Engineer: The target is a uracil-DNA glycosylase from Mycoplasmatota, possibly just one domain of it: MKDSWLNILQSEGKKEYFQKIISKLSQAEKEGEIYPEQTKMFRAFEFFQVNQTKVVFLGQDPYPSKGFADGLAFSSMNQKERPKSLQNIFLELKKDYPEVLLKSNSLDNWAKQGVLLLNTQLTVSSGKANSHKNFGWENFIIQVLKEVDKANENVVYVALGNKAYETYLKANIKINKMLRLSHPSPLSYNKSFKDGHLFLKINQRLKELNQQEIDFSTK

The starting binder is a nanobody: QVQLVESGGGLVQAGDSLRLSCAASGLPFGSSAQGWFRQAPGREREFVASIISKGGRTYGTDSVKGRFAISRDNAKNTMYLQMNSLKPEDTAVYYCAASRNIWGFFAFNYWGQGTQVTVSS

Predicted complex (target, then binder):
């Protein structure tokens, strides 16, 4: 974990709401496995410092099936089966960049370039999607987003669906810093994520901000 | 009751090595998370390194990376900090810390009394 993220975690970890997260995790562990593995729970904070954040993607929670969640939103360590939302992400990515190389379901290559792949809930119980929604993770994630925005004025915030959009608003992120589309899940893909040209729009915005564009290939 | 006792501090010269120890009672290190913090005079206590029980993963600040190594001996319920290539900037009181809850691995509940490390130029 990079020092600037660790500082946020240590400051928030002293607060009552975070102590409740810890207590609820201990209780949930008695009932079954929790994903991702504890060693991957803060993996989104391992690639760059807070002020080096270029793009933020918000997911909801980790994949609830064993062998999928790798600590990065939308990313999966499962190379045999692609999650449905990631499949739709890659479908639209190939429309924007027909020559893109998609060699794995891991989004580590995005994270290495300054893409913060952050779920609004950092944990999930096995087989029970959205099961940690009331643990208090949203309070932590809102504070992380506030620190990101404070540390770098040139961040591109990707709002996929209404929940991500509302989370950015609660973090006081200005609407003009956002790129807003529907969520890539099968239920909402056809609303505006399909043909939304998200990846071209991200790189166009980065170019306007004099930032290095993202190579969205996977390795 | 939980007690953490640091040892191994002292006065050394720049470039020297020291090994700090933290012996625990009342808290099994194999089922918890532990870390080292330091506090220089007039400064806030800062994180140095940690180890968590699940998978034994270690974390360290950029300023000590490659010079300091954290390790644990669960049979002795003891944690270590190997400090190599010491610099005057490493001069501080070093504190052992631990969590009561395995999920609190960045929110430590228990602290030792500290051991002084002084690095002369």
């Amino acid at each position: 974990m990079k020092d600037s993220w660790l500082n946020i975690l240590q400051s928030e970890g002293k607060k009552e709401y975070f102590q409740k997260i810890i207590s609820k995790l201990s209780q949930a562990e008695k009932e079954g496995e929790i994903y991702p593995e504890q060693t991957k729970m803060f993996r989104a904070f391992e690639f760059f410092q807070v002020n080096q954040t270029k793009v933020v993607f918000l997911g909801q929670d980790p994949y609830p099936s064993k062998g999928f969640a790798d600590g990065l939103a939308f990313s999966s360590m499962n190379q045999k089966e692609r999650p449905k939302s990631l499949q739709n992400i890659f479908l639209e990515l190939k429309k924007d960049y027909p020559e893109v190389l998609l060699k794995s379901n891991s989004l580590d290559n995005w994270a290495k370039q300054g893409v913060l792949l952050l779920n609004t809930q950092l944990t999930v119980s096995s087989g029970k999607a959205n099961s940690h929604k009331n643990f208090g993770w949203e309070n932590f994630i809102i504070q992380v987003l506030k620190e990101v925005d404070k540390a770098n004025e040139n961040v591109v915030y990707v709002a996929l669906g209404n929940k991500a959009y509302e989370t950015y608003l609660k973090a006081n992120i200005k609407i003009n810093k956002m790129l807003r589309l529907s969520h890539p899940s099968p239920l909402s893909y056809n609303k505006s994520f399909k043909d939304g040209h998200l990846f071209l729009k991200i790189n166009q915005r980065l170019k306007e901000l004099n930032q290095q564009e993202i190579d969205f290939s996977t390795k | 009751q939980v007690q953490l006792v640091e040892s191994g501090g002292g006065l050394v010269q720049a470039g020297d090595s020291l090994r700090l120890s933290c012996a625990a009672s009342g808290l099994p290190f194999g089922s918890s998370a532990q870390g080292w913090f330091r506090q220089a005079p007039g400064r806030e206590r800062e994180f140095v390194a940690s180890i968590i029980s699940k998978g034994g993963r270690t974390y360290g600040t950029d300023s000590v990376k490659g010079r300091f190594a954290i390790s644990r001996d669960n049979a002795k319920n003891t944690m270590y900090l190997q400090m190599n290539s010491l610099k005057p900037e490493d001069t501080a009181v070093y504190y052992c810390a631990a969590s009561r809850n395995i999920w609190g691995f960045f929110a430590f509940n228990y602290w030792g009394q500290g051991t002084q490390v002084t690095v002369s130029s």

How does it sit?

Analyst: Every structure and outcome here is computed, with no affinity measured. Numbering runs sequentially along each chain, without an antibody scheme. The binder's CDR3 lies against target helices, with W103, F105 and F106 reaching residues such as L25, M41, F42 and L6. CDR2 meets the target's Q38 and T39 and pairs charges with its E29 and E46, while framework F47 rests on the target's L6.

Engineer: Take this as the reference. In CDR3, I102 hydrogen-bonds through its backbone to the target's Q38. Does I102→F make the binder less sticky?

Analyst: No, it is predicted to be about equally sticky, so the reference stays. The bond survives, plausibly because it needs only the main chain, though the binder's N101 stops touching the target's I22.

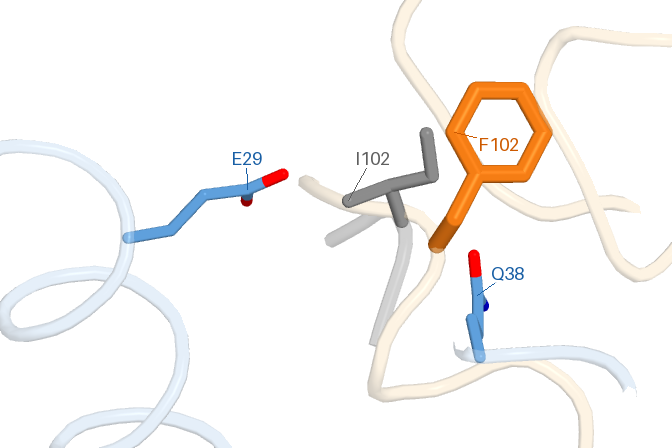
I102→F near target E29 and Q38, with the old side chain gray, the new one orange and target residues blue. These views use one predicted model apiece and draw its polar contacts as dashes; the discussion ignores those that don't recur across predictions.

Engineer: Next door, W103 packs against the target's L25, S26, E29, I34, Q38 and M41, and hydrogen-bonds to E29. Would you expect W103→Q to destabilise the complex?

Analyst: Yes, it is likely destabilised severely, and no reliable pose emerges. Glutamine can donate a hydrogen bond, but presumably cannot replace the broad nonpolar ring.

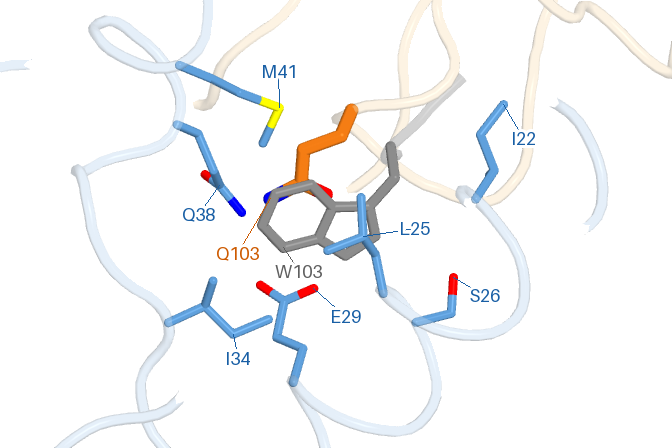
W103→Q with target L25, E29, I34 and M41.

Engineer: What consequence does W103→G have, removing that side chain altogether?

Analyst: Predicted binding becomes much weaker, with no trustworthy placement. Glycine probably leaves the space between the target's L25, I34 and M41 empty.

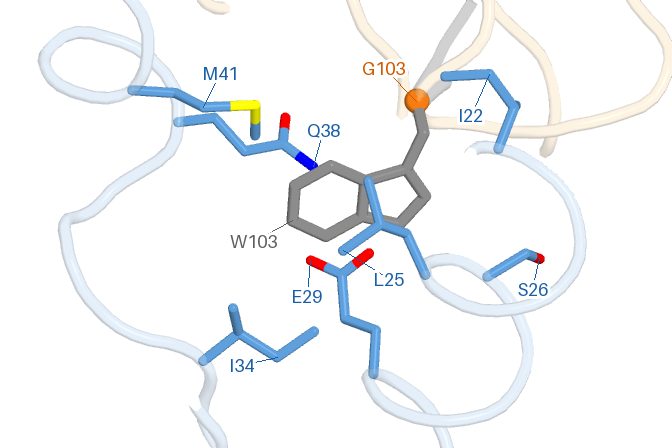
W103→G with target L25, E29, I34 and M41.

Engineer: With W103→I, a branched hydrocarbon faces those residues. Does it bind more tightly than the reference?

Analyst: No, modelled binding is far weaker and the pose is uncertain. Hydrophobicity alone seems insufficient.

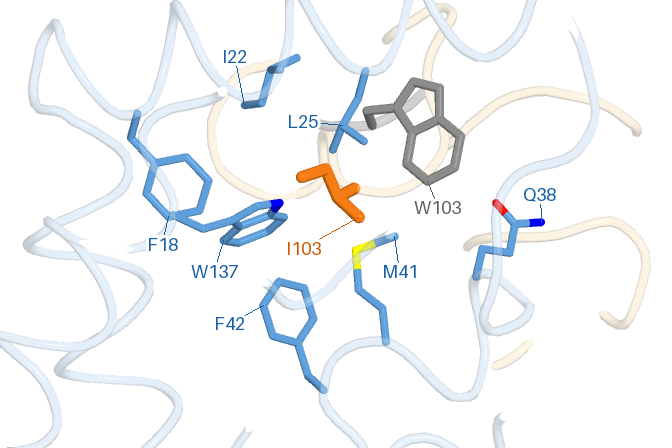
W103→I with target F18, L25, M41 and F42.

Engineer: Further along CDR3, F106 lies against the target's M1, L6, L9 and F42. Is the F106→E design less sticky?

Analyst: Yes, far less in the prediction, which finds no convincing pose. Burying a carboxylate among nonpolar side chains is costly, and that may be the trouble.

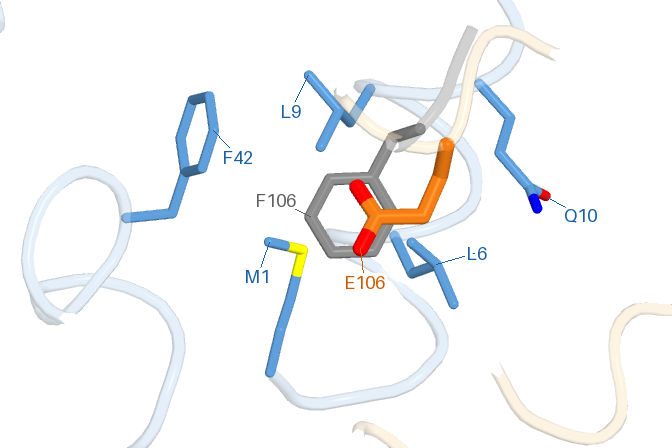
F106→E with target M1, L6, L9 and F42.

Engineer: Would W103→M, putting a flexible chain where the ring meets the target's L25 and M41, destabilise the complex?

Analyst: Yes, the computed loss is large, and the binder has no dependable position. Methionine can mould to a surface, but lacks tryptophan's flat face and its donor for the target's E29.

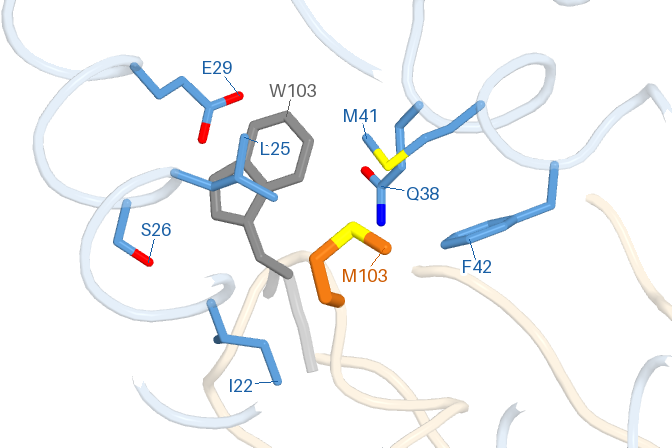
W103→M with target L25, E29 and M41.

Engineer: In CDR2, G55 only grazes the target's T39. What does G55→Y do to binding?

Analyst: Essentially nothing is predicted to change. The tyrosine finds no lasting partner, and the binder's I52 loses contact with the target's Q38. There seems to be room here but little to gain, and the mutation is not kept.

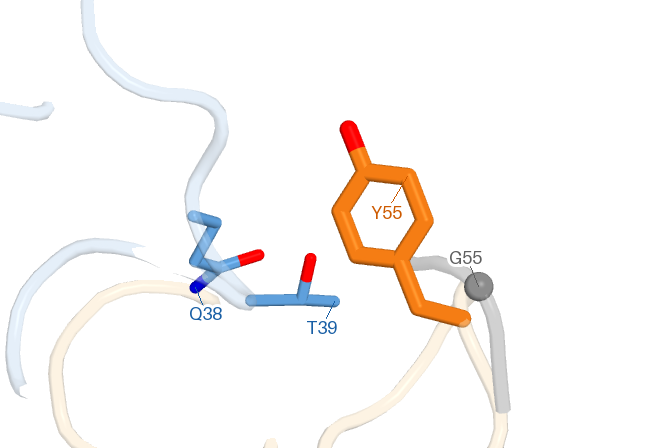
G55→Y with target Q38 and T39.

Engineer: F106→N puts a neutral amide in place of the ring on the target's L6 and L9. Does that bind more tightly?

Analyst: No, expected binding is much weaker, without a credible pose. Since glutamate also fares badly, losing the large nonpolar ring is a likelier explanation than charge alone.

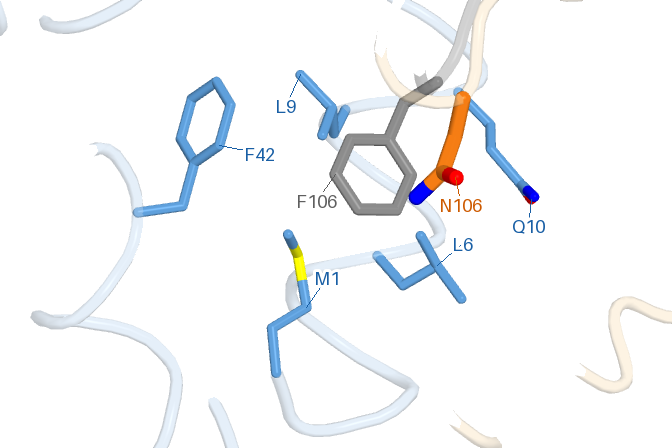
F106→N with target M1, L6, L9 and F42.

Engineer: Does W103→L, replacing the ring beside the target's L25 and I34, make the binder less sticky?

Analyst: Yes, it is predicted to be less sticky, though the drop is milder than with the other replacements. The pose is again too uncertain to explain that difference. The reference is still the starting design.

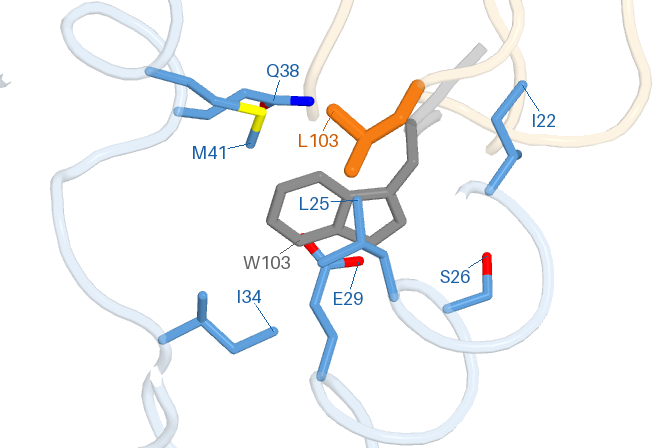
W103→L with target L25, E29, I34 and M41.

Engineer: G104, in CDR3, just brushes the target's I22. Would you expect G104→S to destabilise the complex?

Analyst: No, the complex is likely stabilised, and this design becomes the reference. Serine packs against the target's I22, although the binder's I52 comes off the target's T39. A small side chain may fill a gap and make the loop less floppy than glycine does.

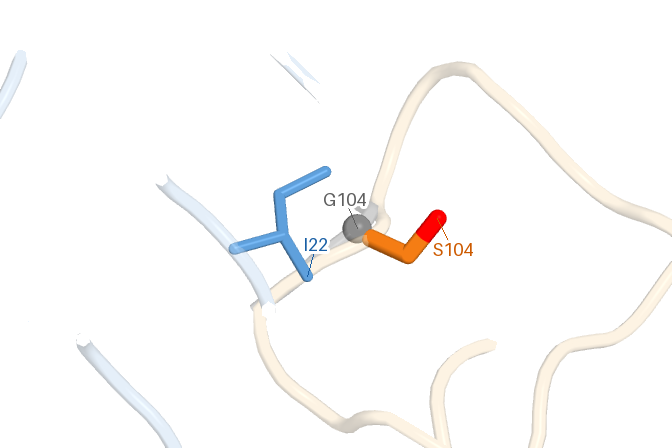
G104→S with target I22.

Engineer: In this reference, CDR2's R57 touches the target's T39 and forms a salt bridge with its E46. What follows from R57→S?

Analyst: Predicted binding is about unchanged, so arginine stays. Serine still touches T39 but loses the salt bridge. That pairing appears to add little, as is common when water competes for the charges.

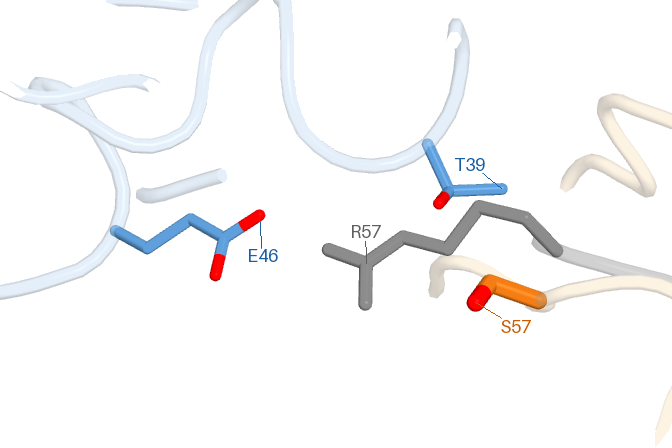
R57→S with target T39 and E46.

Engineer: Does I102→L, at the residue whose backbone bonds to the target's Q38, give tighter binding than the reference?

Analyst: No, computed binding is far weaker. That bond remains, but the binder's N101 loses its hydrogen bond to the backbone of the target's I22, and S104 loses its packing there. The loop may sit differently. Still, phenylalanine is tolerated in the starting design, and the contacts do not fully explain the contrast.

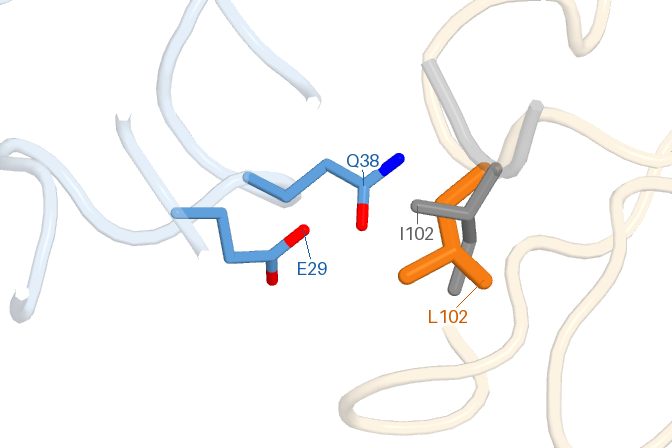
I102→L with target E29 and Q38.

Engineer: With S104 present, W103 touches the target's I22 as well as its earlier partners. Is W103→G less sticky in this setting?

Analyst: Yes, much less by prediction, and no reliable pose forms. The serine apparently cannot compensate for the missing ring.

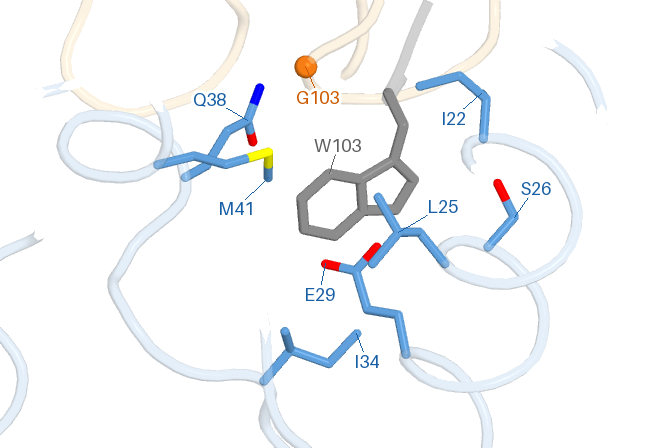
W103→G with target I22, L25, E29 and M41.

Engineer: S53, in CDR2, has no consistent target contact. Would S53→F destabilise the complex?

Analyst: No, stability likely stays about the same, and the reference stands. Phenylalanine packs on the target's Q38, and the binder's T61 and N101 gain hydrogen bonds to the target's D3 and S26, respectively. But the binder's I52 and I102 lose their contacts with Q38, and N101 its bond to the target's I22. The gains and losses may simply cancel.

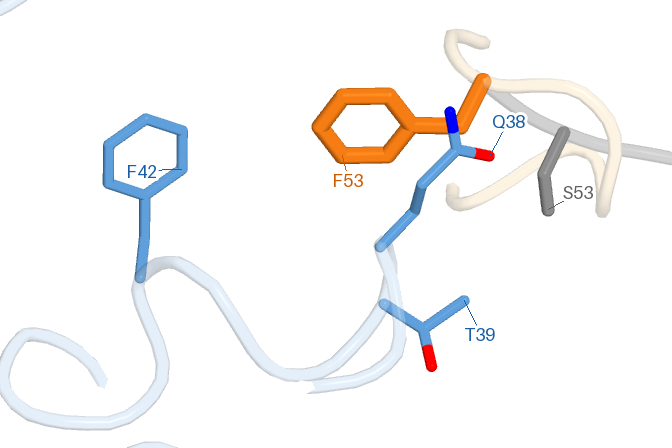
S53→F with target Q38, T39 and F42.

Engineer: CDR3's N101 packs on the target's I22 and hydrogen-bonds to its backbone. What consequence does N101→Y have?

Analyst: Modelled binding becomes weaker. Tyrosine lies against the target's I22 and S26 but makes no hydrogen bond. A compact amide seems to suit this spot better than extra bulk.

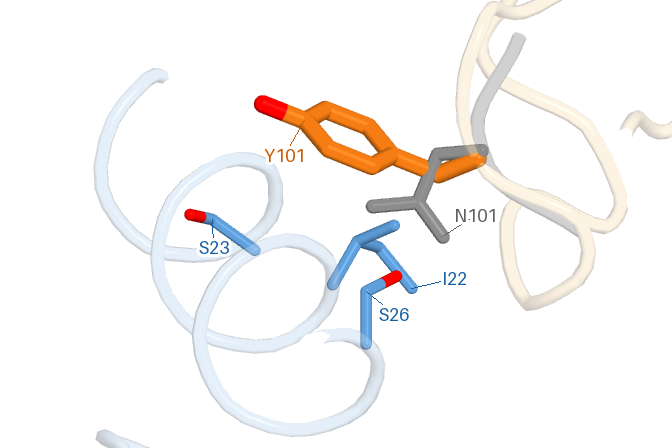
N101→Y with target I22, S23 and S26.

Engineer: Does W103→M bind more tightly than the reference with S104 alongside, where the ring spans the target's I22, L25 and M41?

Analyst: No, predicted binding is far weaker, again with an unresolved pose. The preference for tryptophan holds in both backgrounds.

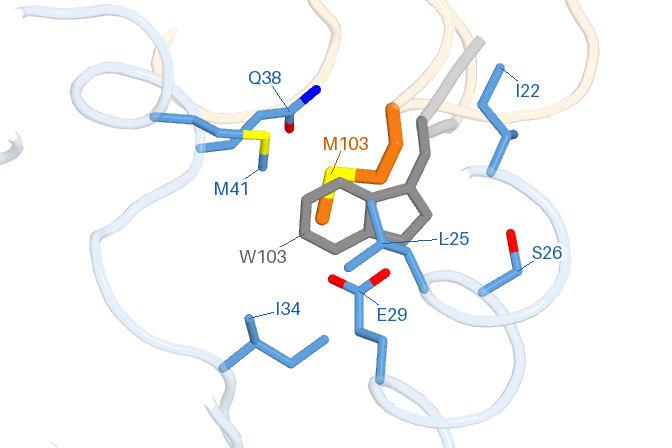
W103→M with target I22, L25, E29 and M41.

Engineer: S104 itself rests on the target's I22. Does S104→Y make the binder less sticky?

Analyst: Yes, it is expected to be less sticky, so serine stays. Tyrosine packs on the target's G13 and I22 and hydrogen-bonds to Q19 and the G13 backbone. Elsewhere, the binder's I52 regains the target's T39, and N101 trades its bond to the target's I22 for one to S26. However, the binder's F47 and Y59 come away from the target's Q10 and M1. The bulky ring may nudge the binder out of its fit despite the new local contacts.

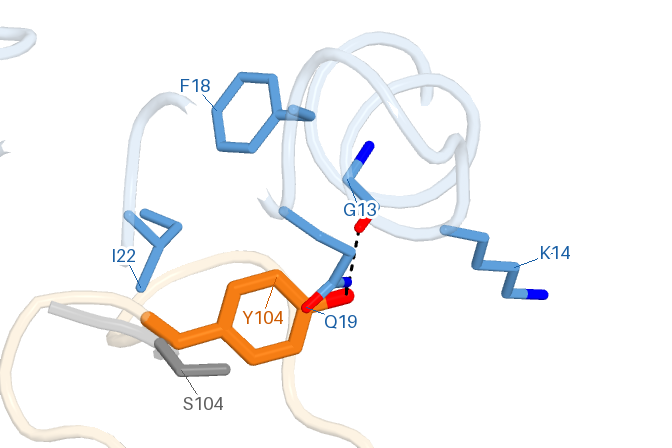
S104→Y with target G13, Q19 and I22.

Engineer: F108, in CDR3, makes no steady contact with the target. Would you expect F108→L to destabilise the complex?

Analyst: No, it is likely stabilised, and this design becomes the reference. The pose shifts, with leucine packing on the target's G13 and K14. In the binder's framework, F37 takes over the target's L6 from F47, which also leaves the target's Q10, and E44 meets the target's D3 despite their like charges. The binder's R57 comes off the target's T39. The smaller side chain may let the loop settle against the helix, but the gain could belong to the whole rearrangement.

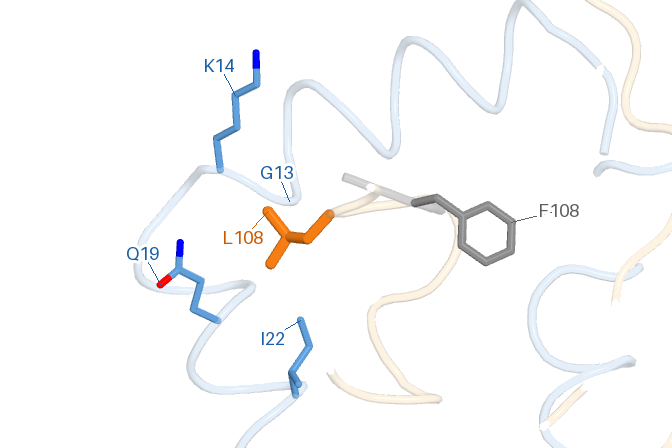
F108→L with target G13, K14, Q19 and I22, the old binder laid onto the new pose.

Engineer: Which design comes out best overall?

Analyst: The one carrying G104→S/F108→L, predicted to bind far better than the start, with moderate confidence in its interface: QVQLVESGGGLVQAGDSLRLSCAASGLPFGSSAQGWFRQAPGREREFVASIISKGGRTYGTDSVKGRFAISRDNAKNTMYLQMNSLKPEDTAVYYCAASRNIWSFFALNYWGQGTQVTVSS

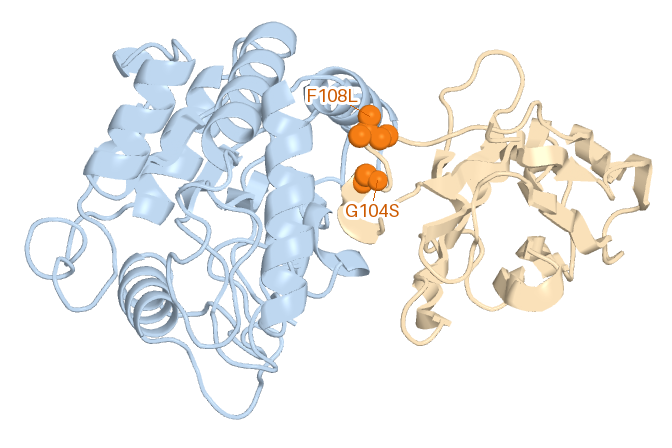
The whole final complex, with the target pale blue, the binder pale orange and the side chains that differ from the start as orange spheres.

Engineer: What does this target want from a binder?

Analyst: The predictions favor a CDR3 that covers the nonpolar faces of its helices. Above all, they favor tryptophan at binder position 103, spanning the target's L25, I34 and M41 and hydrogen-bonding to its E29. Position 106 appears to need a large nonpolar side chain against the target's M1 and L6, although only polar alternatives to phenylalanine are compared here.

Around those anchors, the predictions favor close fit: asparagine at 101 and a small serine at 104 beside the target's I22, isoleucine at 102 with its backbone bonded to the target's Q38, and leucine at 108 against the target's G13 and K14. The CDR2 mutations at 53, 55 and 57 make little predicted difference, though all precede the shift in pose.

They argue against replacing W103, making 106 polar or charged, putting leucine at 102, or crowding 101 or 104 with tyrosine. A new contact seems worth having only when the rest of the interface still fits.